Reading mutations in a minibinder for a Brochothrix WxL protein

The target is a WxL domain-containing protein from Brochothrix.

Target sequence: MNKLMKTGSVICGGMMAFSFVSSVSADNTMNGETTVNSEITEGEVTLEVDATTNFGKKELAPVVNFDDQVINFKVTDYSGTTNGYTITAKLGDADTTRSLKIGESELSNTDATEVAAEATHDVGENEGSVNAALKYTDATEKKAFTSVINWELTKGSTADIAE

Starting binder sequence: SEDEDYEYSSRAYAVIYADIVEGDSEEDDEFYARLEREAEELNKELNARATTTRIPTERARERERERQ

The predicted pose of the binder on its target:
């Protein structure tokens, strides 16, 4: 039994060996908390994503396909521009037996993957959603797991193409 | 739109969770409630540091220096 669990994880007999620890990776560029990005924010641009997504349960099999889920997101933009946005997602751990697709794109733990984009959008709140497909391969025993997905909104590449 | 734009970056963390079970599921409602609660707590901890940043593009920064 691995005794290195220090996060408030599910501790139910230690059979949850696993993904909680790896989900706390600090690959967020904000981990320095310096003020190097202290340029004044003229408006608020935020991304909200469903905090949790439950893929439910499936019986053990050599390949386990979970039912697709919809992940909702909201882009709030009061920056005064309407030139669109790009949303990327990246896996927060390196579990190679888990495949997660958002839309048609397989996520990676090494590179951010574009999962949504809009060429234009309204000022204020803009809601959207994406389809998520989860598959687990090489399953040999029952297992419950969690994984962190790092989502990032990049608003409006430089606006040569603003409409 | 103007020549001088900003690049905004906003981060969010989401937690997915799932369970692979055997035969008759022996997990009870309390187990799943705990799993969900821990996923939510992890999400809250991670997002406590998420912020929106606004960074002038390299083009915009260079023009600012030239105008000084």
């Amino acid at each position: 039994m691995n005794k290195l669990m220090k996060t408030g994880s599910v501790i139910c007999g230690g059979m949850m060996a696993f993904s909680f620890v790896s989900s706390v990776s600090a690959d967020n560029t904000m981990n320095g908390e310096t003020t190097v990005n202290s340029e004044i924010t003229e408006g608020e641009v935020t991304l909200e994503v469903d905090a949790t997504t439950n893929f439910g349960k499936k019986e053990l099999a050599p390949v386990v396909n979970f039912d697709d889920q919809v992940i909702n997101f909201k882009v709030t933009d009061y920056s005064g521009t309407t030139n669109g946005y790009t949303i990327t997602a990246k896996l927060g751990d390196a579990d190679t037996t888990r495949s997660l697709k958002i839309g048609e794109s397989e996520l990676s733990n090494t590179d951010a993957t574009e999962v949504a984009a809009e060429a234009t959008h309204d000022v204020g709140e803009n809601e959207g959603s994406v389809n998520a497909a989860l598959k687990y391969t090489d399953a040999t025993e029952k297992k419950a797991f969690t994984s962190v997905i790092n989502w990032e909104l990049t608003k409006g590449s430089t606006a040569d193409i603003a409409e | 739109s103007e020549d001088e734009d900003y690049e905004y970056s906003s981060r969010a963390y989401a937690v997915i969770y799932a369970d692979i079970v055997e035969g008759d599921s022996e997990e009870d409602d309390e187990f799943y409630a705990r799993l969900e609660r821990e996923a939510e707590e992890l999400n809250k901890e991670l997002n406590a540091r998420a912020t929106t940043t606004r960074i002038p593009t390299e083009r915009a920064r260079e023009r600012e220096r030239e105008r000084q």

All structures and effects on binding described here are computed, and none has been tested by experiment.

Q: What does A12M + D19Y, in the binder's first strand, do to the starting design?

A: The prediction hardly moves, so the starting design remains the current lead. M12 trades target V49 for N37, and Y19 adds packing on target K143. Both positions keep their backbone hydrogen bonds, which may matter more here than the side chains.

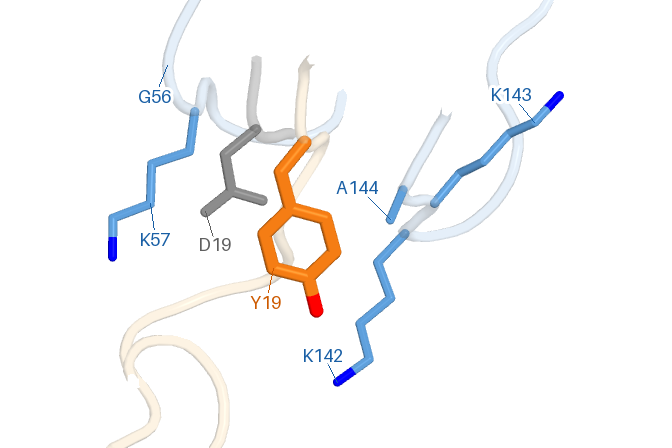
D19Y, with the old side chain gray and the new one orange, near target K57, K143 and A144 in blue. In every panel, a dashed line is a polar contact in that particular model; the text goes by what most predictions agree on, which may be fewer bonds.

Q: How does N43I + T52L fare, in the first helix and second strand?

A: It is a predicted loss and is dropped. Binder N43 and T52 originally hydrogen-bond to the target backbone at A51 and V45, respectively. The mutant cannot be placed reliably on the target, so there are no new contacts to explain the result.

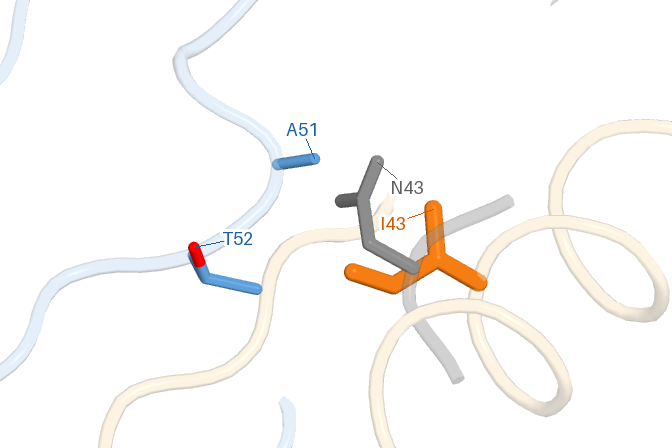
N43I beside target A51 and T52.

Q: What if two first-strand alanines grow, in A14N + A18Y?

A: The modelled interface improves, and this becomes the current lead. N14 adds hydrogen bonds to target T53 and the D50 backbone, and touches I71. Y18 keeps target F66 and F145 while reaching L134 and Y136. Either the polar bonds or the wider aromatic packing could be responsible.

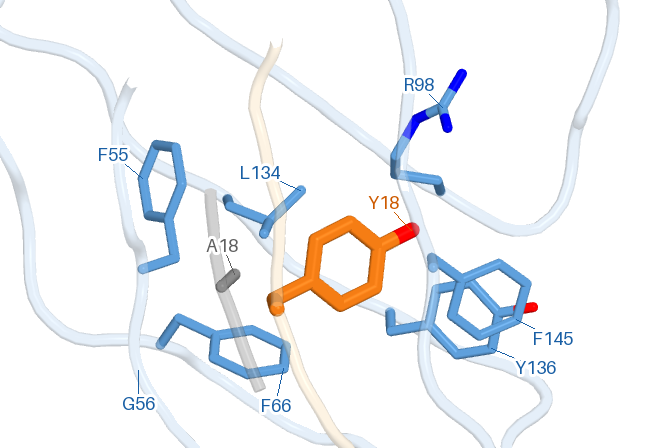
A18Y among target F66, L134, Y136 and F145.

Q: What follows from E7I + Y18A + F31I + Y32F, across the first strand and helix?

A: This mutant comes out ahead in the prediction and takes over as the current lead. I7 brushes target K155, G156 and T158, where glutamate had no stable contact. The other mutations give something up: A18 loses target L134 and Y136, I31 only grazes A144, and F32 keeps its packing but loses a hydrogen bond to G56. The contacts do not clearly explain the gain.

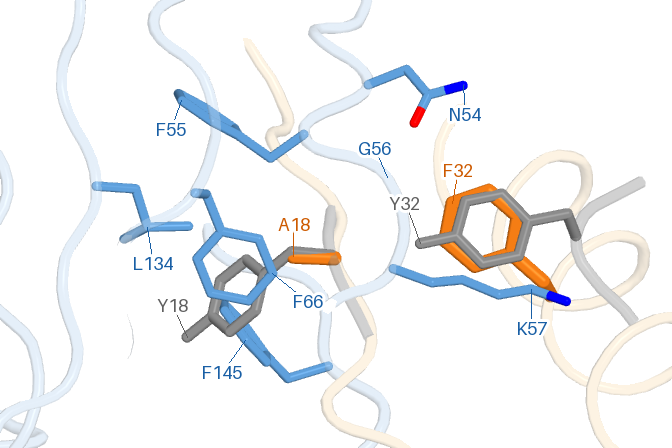
Y18A and Y32F with target N54, G56, K57, F66 and F145.

Q: How does the first strand respond to S10P + Y17I?

A: The mutant is far less likely to bind, by the model, and is discarded. P10 loses serine's hydrogen bond to the target L47 backbone. I17 loses packing on target T53, N54 and T146, plus a hydrogen bond to N54. Backbone pairing survives at both positions, but proline generally suits strands poorly, so its rigidity, the missing ring or both may be to blame.

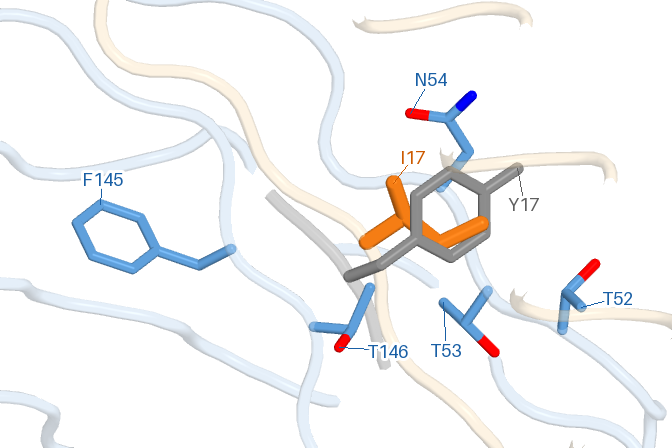
Y17I near target T52, T53, N54 and T146.

Q: What about S9T + N43A, in the first strand and helix?

A: A predicted gain makes this the current lead. T9 gives up a hydrogen bond to target E152 for light contacts nearby, and A43 rests on target A51 without asparagine's hydrogen bond. Binder Y8 gains target E44, and binder N14 regains I71. Threonine favors strands and alanine favors helices, so a steadier binder fold is one possible reason.

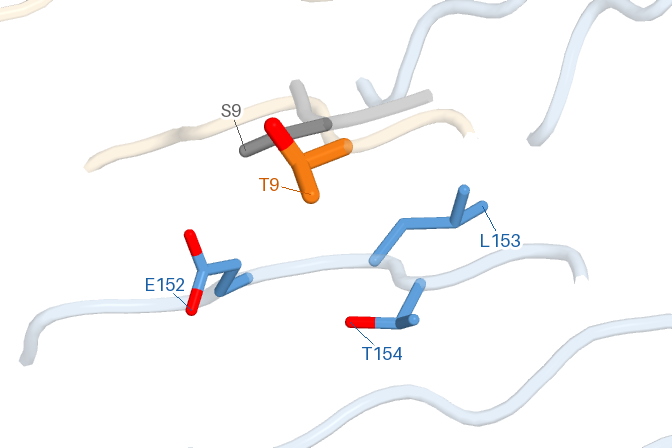
S9T alongside target E152, L153 and T154.

Q: Where the first strand runs into a loop, what does V21T + E22G do?

A: It is predicted to be harmless but no better, so the current lead stays. T21, branched like valine, preserves packing on target K57 and backbone bonds to K58 and L60. G22 loses target L60 and most contact with K142, suggesting that this glutamate is dispensable.

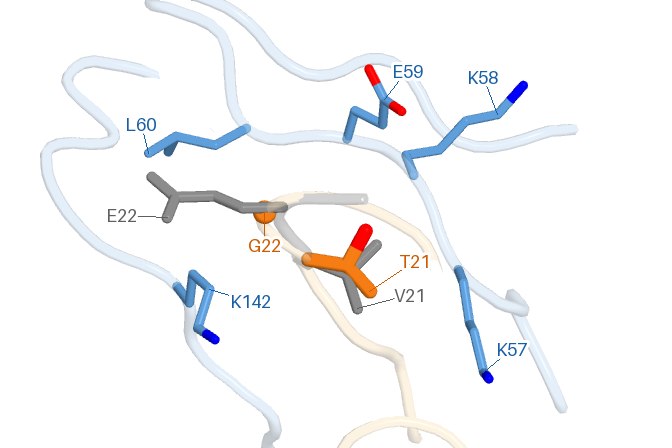
V21T and E22G near target K57, K58, L60 and K142.

Q: What happens with Y13L + T53I, one mutation in each strand?

A: The modelled interface deteriorates sharply, and neither is kept. Binder Y13 spans target V148 and N150, whereas leucine reaches only V148. Binder T53 lies against target E39 and I40, whereas isoleucine only skims that area. Losing the broad ring or disturbing the second strand could each be costly.

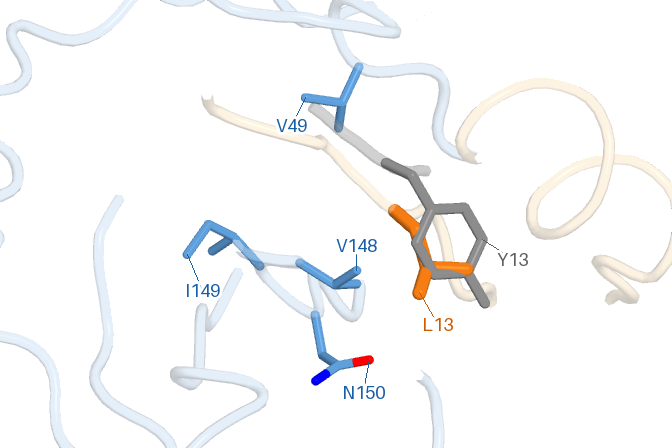
Y13L beside target V148 and N150.

Q: How does S10H + A18Y, in the first strand, compare with the current lead?

A: The two are level in the prediction, and the lead stands. H10 keeps its packing on target T46 and L47 but loses the hydrogen bond to L47. Y18 reaches target L134 and Y136 and hydrogen-bonds to R98 and Y136. Filling this site brings no net benefit here, which hints that A14N mattered in the earlier pair.

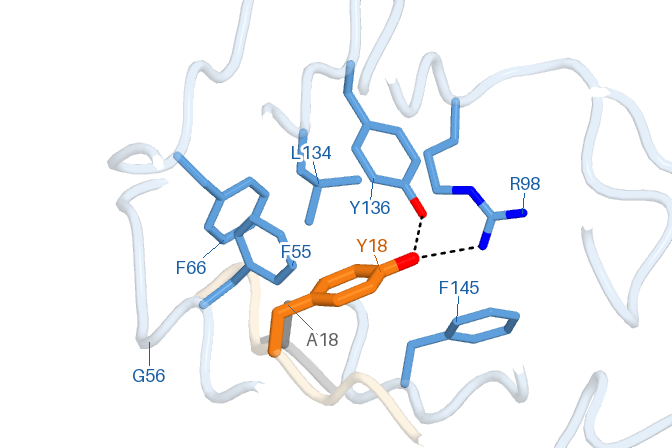
A18Y with target F66, R98, L134 and Y136.

Q: And R11T + A18W, along the same strand?

A: The model sees little difference, so neither carries forward. T11 still touches target E152 but cannot form arginine's salt bridge. W18 adds target R98, L134, Y136 and S147 to its contacts. The effects may cancel, or both may be small.

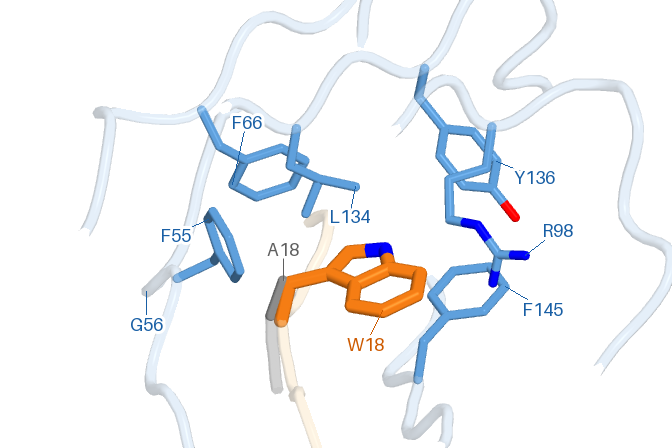
A18W among target F66, R98, Y136 and F145.

Q: What comes of making the first strand more hydrophobic with S10V + D19M?

A: Predicted binding is about the same, leaving the current lead in place. V10 exchanges the hydrogen bond to target L47 for packing on V45 and L153, plausibly an even trade. M19 simply repeats aspartate's contacts with target G56, K58 and A144.

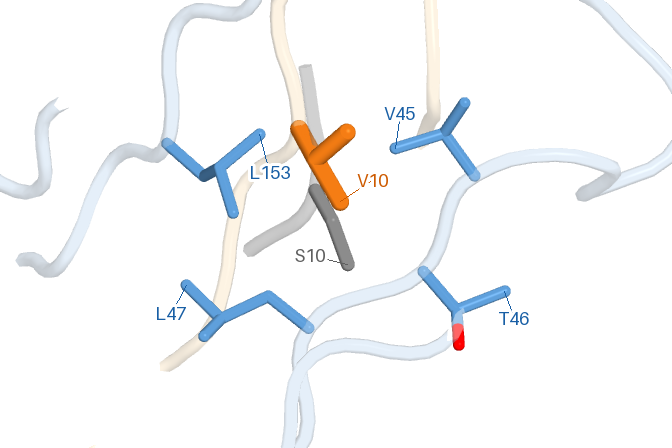
S10V against target V45, T46, L47 and L153.

Q: How does that strand take S10L + I16T + D19M + V21T?

A: The prediction is a tie, and the current lead holds. L10 packs as valine did, M19 adds target K57, and T21 gains a hydrogen bond to the target K58 backbone. T16 stays against target F55 and I149 and adds a hydrogen bond to the S147 backbone, which may compensate for its smaller hydrophobic surface.

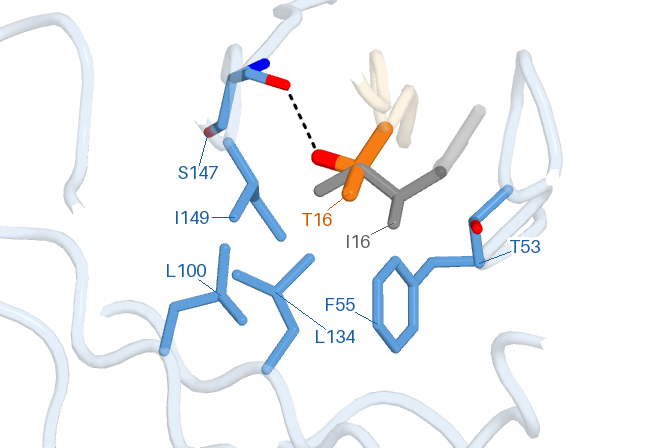
I16T near target T53, F55, S147 and I149.

Q: What is the effect of Y8L + E22D + L35V + T57S, spread over strand, helix and loops?

A: The set is predicted to be harmful and is left behind. In the first strand, L8 retains target V45 but loses packing on E44, S79 and K155. In the helix, V35 loses target F145 and T146. In the loops, D22 sits near the like charge of target E59, and S57 loosens contact with D160. Every side chain shrinks, so reduced coverage is a plausible shared cause.

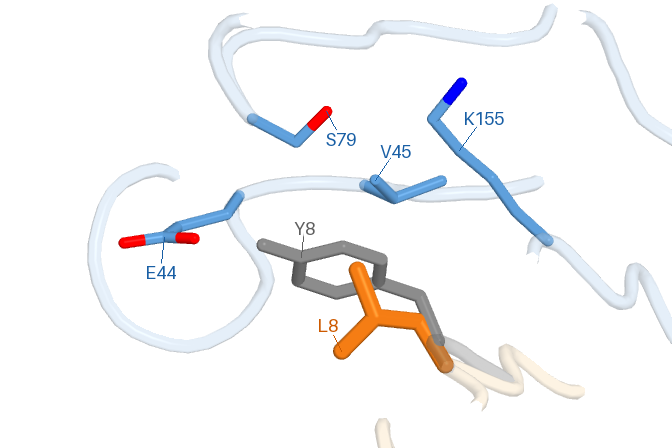
Y8L with target E44, V45, S79 and K155.

Q: Where does I16L + E40A, in the first strand and helix, land?

A: It lands alongside the current lead in the prediction and is not adopted. L16 adds target L100 and F145, consistent with a hydrophobic site that accepts several shapes. Binder A40 nearly loses touch with target T52.

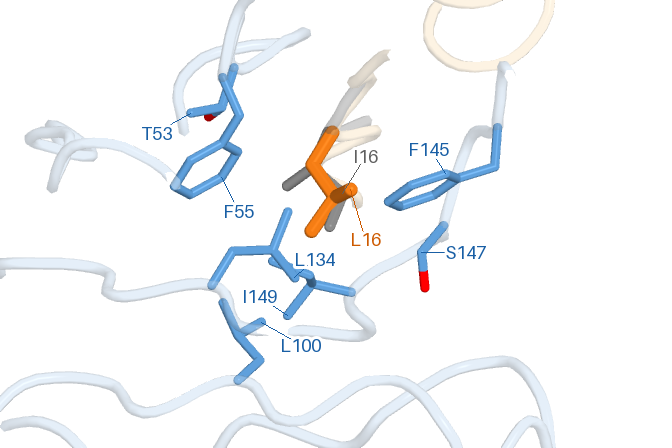
I16L among target F55, L100, F145 and I149.

Q: What does D19Y + R61L bring to the first strand and second helix?

A: It brings no clear predicted change, and the current lead continues. Y19 adds packing on target K57 and K143 over the same backbone bonds, while L61 only grazes target A162. Position 19 again appears indifferent to its side chain.

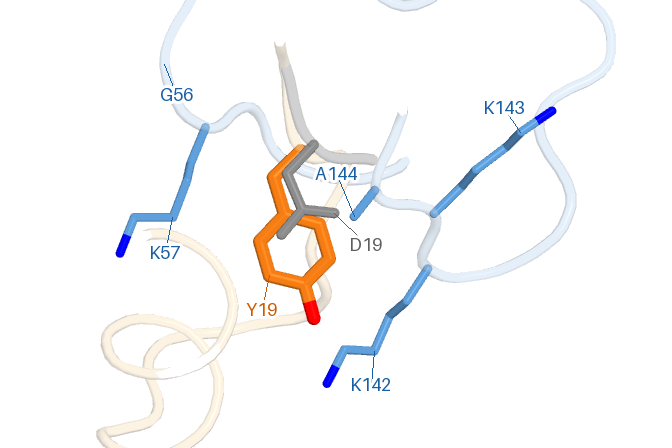
D19Y beside target K57, K143 and A144.

Q: How does S10L + D19M behave without the two threonine mutations?

A: This pair is also neutral by the model and is set aside. L10 swaps the hydrogen bond to target L47 for contact with V45 and L153, and M19 keeps target A144. Both retain their backbone pairing, which probably explains the tolerance.

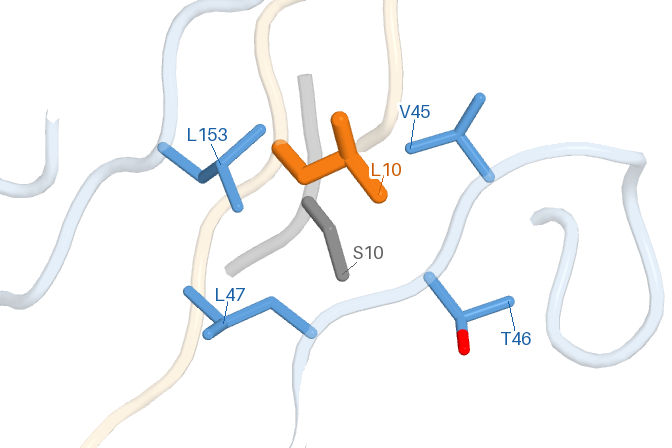
S10L near target V45, T46, L47 and L153.

Q: What results from the charge-preserving pair E2D + R11K?

A: The modelled interface is about as good as before, so the current lead is retained. D2, in the opening loop, loses a faint contact with target T81. In the strand, K11 touches target E152 without the salt bridge, further suggesting that this bridge contributes little.

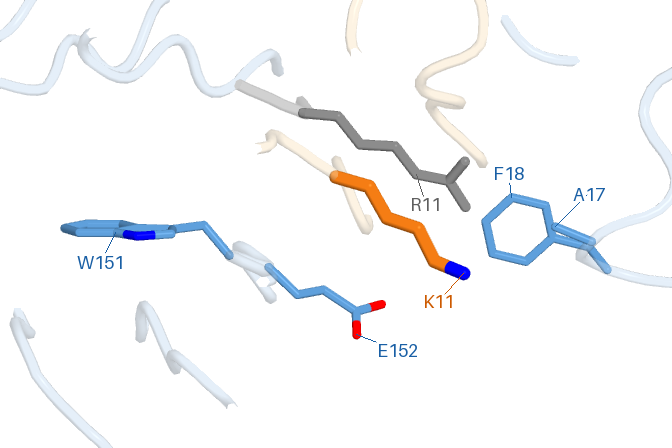
R11K next to target W151 and E152.

Q: How does I7T + A12L + E22N + E40L turn out, across the first strand, loop and helix?

A: It comes out behind in the prediction and is rejected. Binder I7 packs against target G156, S157, T158 and I161, whereas threonine makes only glancing contacts. L12 adds target E48, while nearby binder S10 loses its hold on T46 and L47. N22 loses target L60, and L40 keeps target T52. Thinner packing at position 7 or crowding at 12 could explain the loss, though neither is isolated.

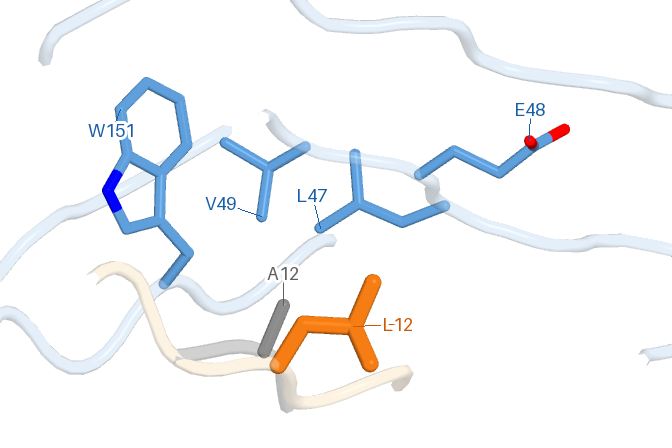
A12L, with the old binder laid onto the new pose, near target L47, E48, V49 and W151.

Q: What does D19A + I20K do near the end of the first strand?

A: It is predicted to be harmless, without displacing the current lead. A19 keeps aspartate's contacts. K20 loses target L60, V64 and F66 but lies against Y136 and F145 and keeps its backbone bond to K143. Lysine's long carbon chain may partly stand in for isoleucine.

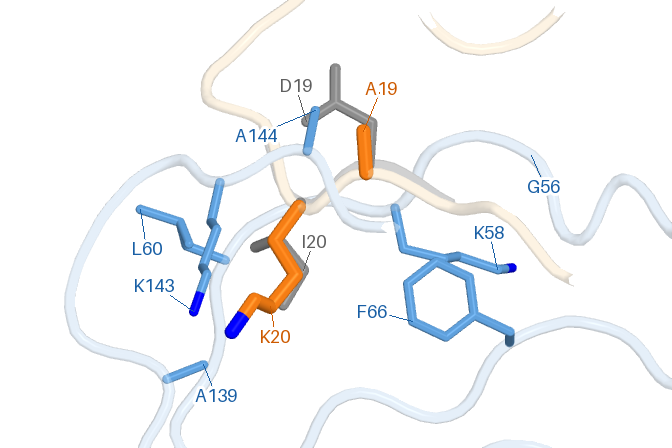
I20K and D19A with target L60, F66, K143 and A144.

The best design overall is the lead reached with S9T + N43A. It differs from the start by E7I + S9T + A14N + F31I + Y32F + N43A, has a confidently modelled interface, and is predicted to be far more likely to bind.

Final binder sequence: SEDEDYIYTSRAYNVIYADIVEGDSEEDDEIFARLEREAEELAKELNARATTTRIPTERARERERERQ

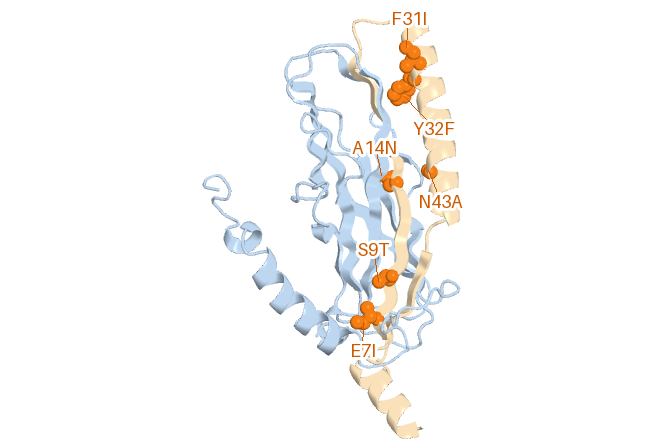
The final complex, with the target pale blue, the binder pale orange and side chains that differ from the start as orange spheres.

For this target, the predictions favor a long binder strand, roughly positions 7 to 21, whose backbone pairs with target K143 to K155 on one side and A51 to L60 on the other. Along it they favor aromatic rings at 8, 13 and 17, a hydrophobic side chain at 7, and an asparagine at 14 that can bond to target D50 and T53. The best design supports these with binder T9, F32, L35, A43 and T53. Because the mutations come in groups, each preference is an inference.

Binder positions 11, 16 and 18 to 21 accept the alternatives tried, and position 10 accepts histidine, valine or leucine, but extra contacts at these sites bring no consistent predicted gain. The predictions argue against proline in the strand, against replacing its contacting tyrosines with smaller aliphatic residues, and for caution in making the second strand's T52 or T53 hydrophobic.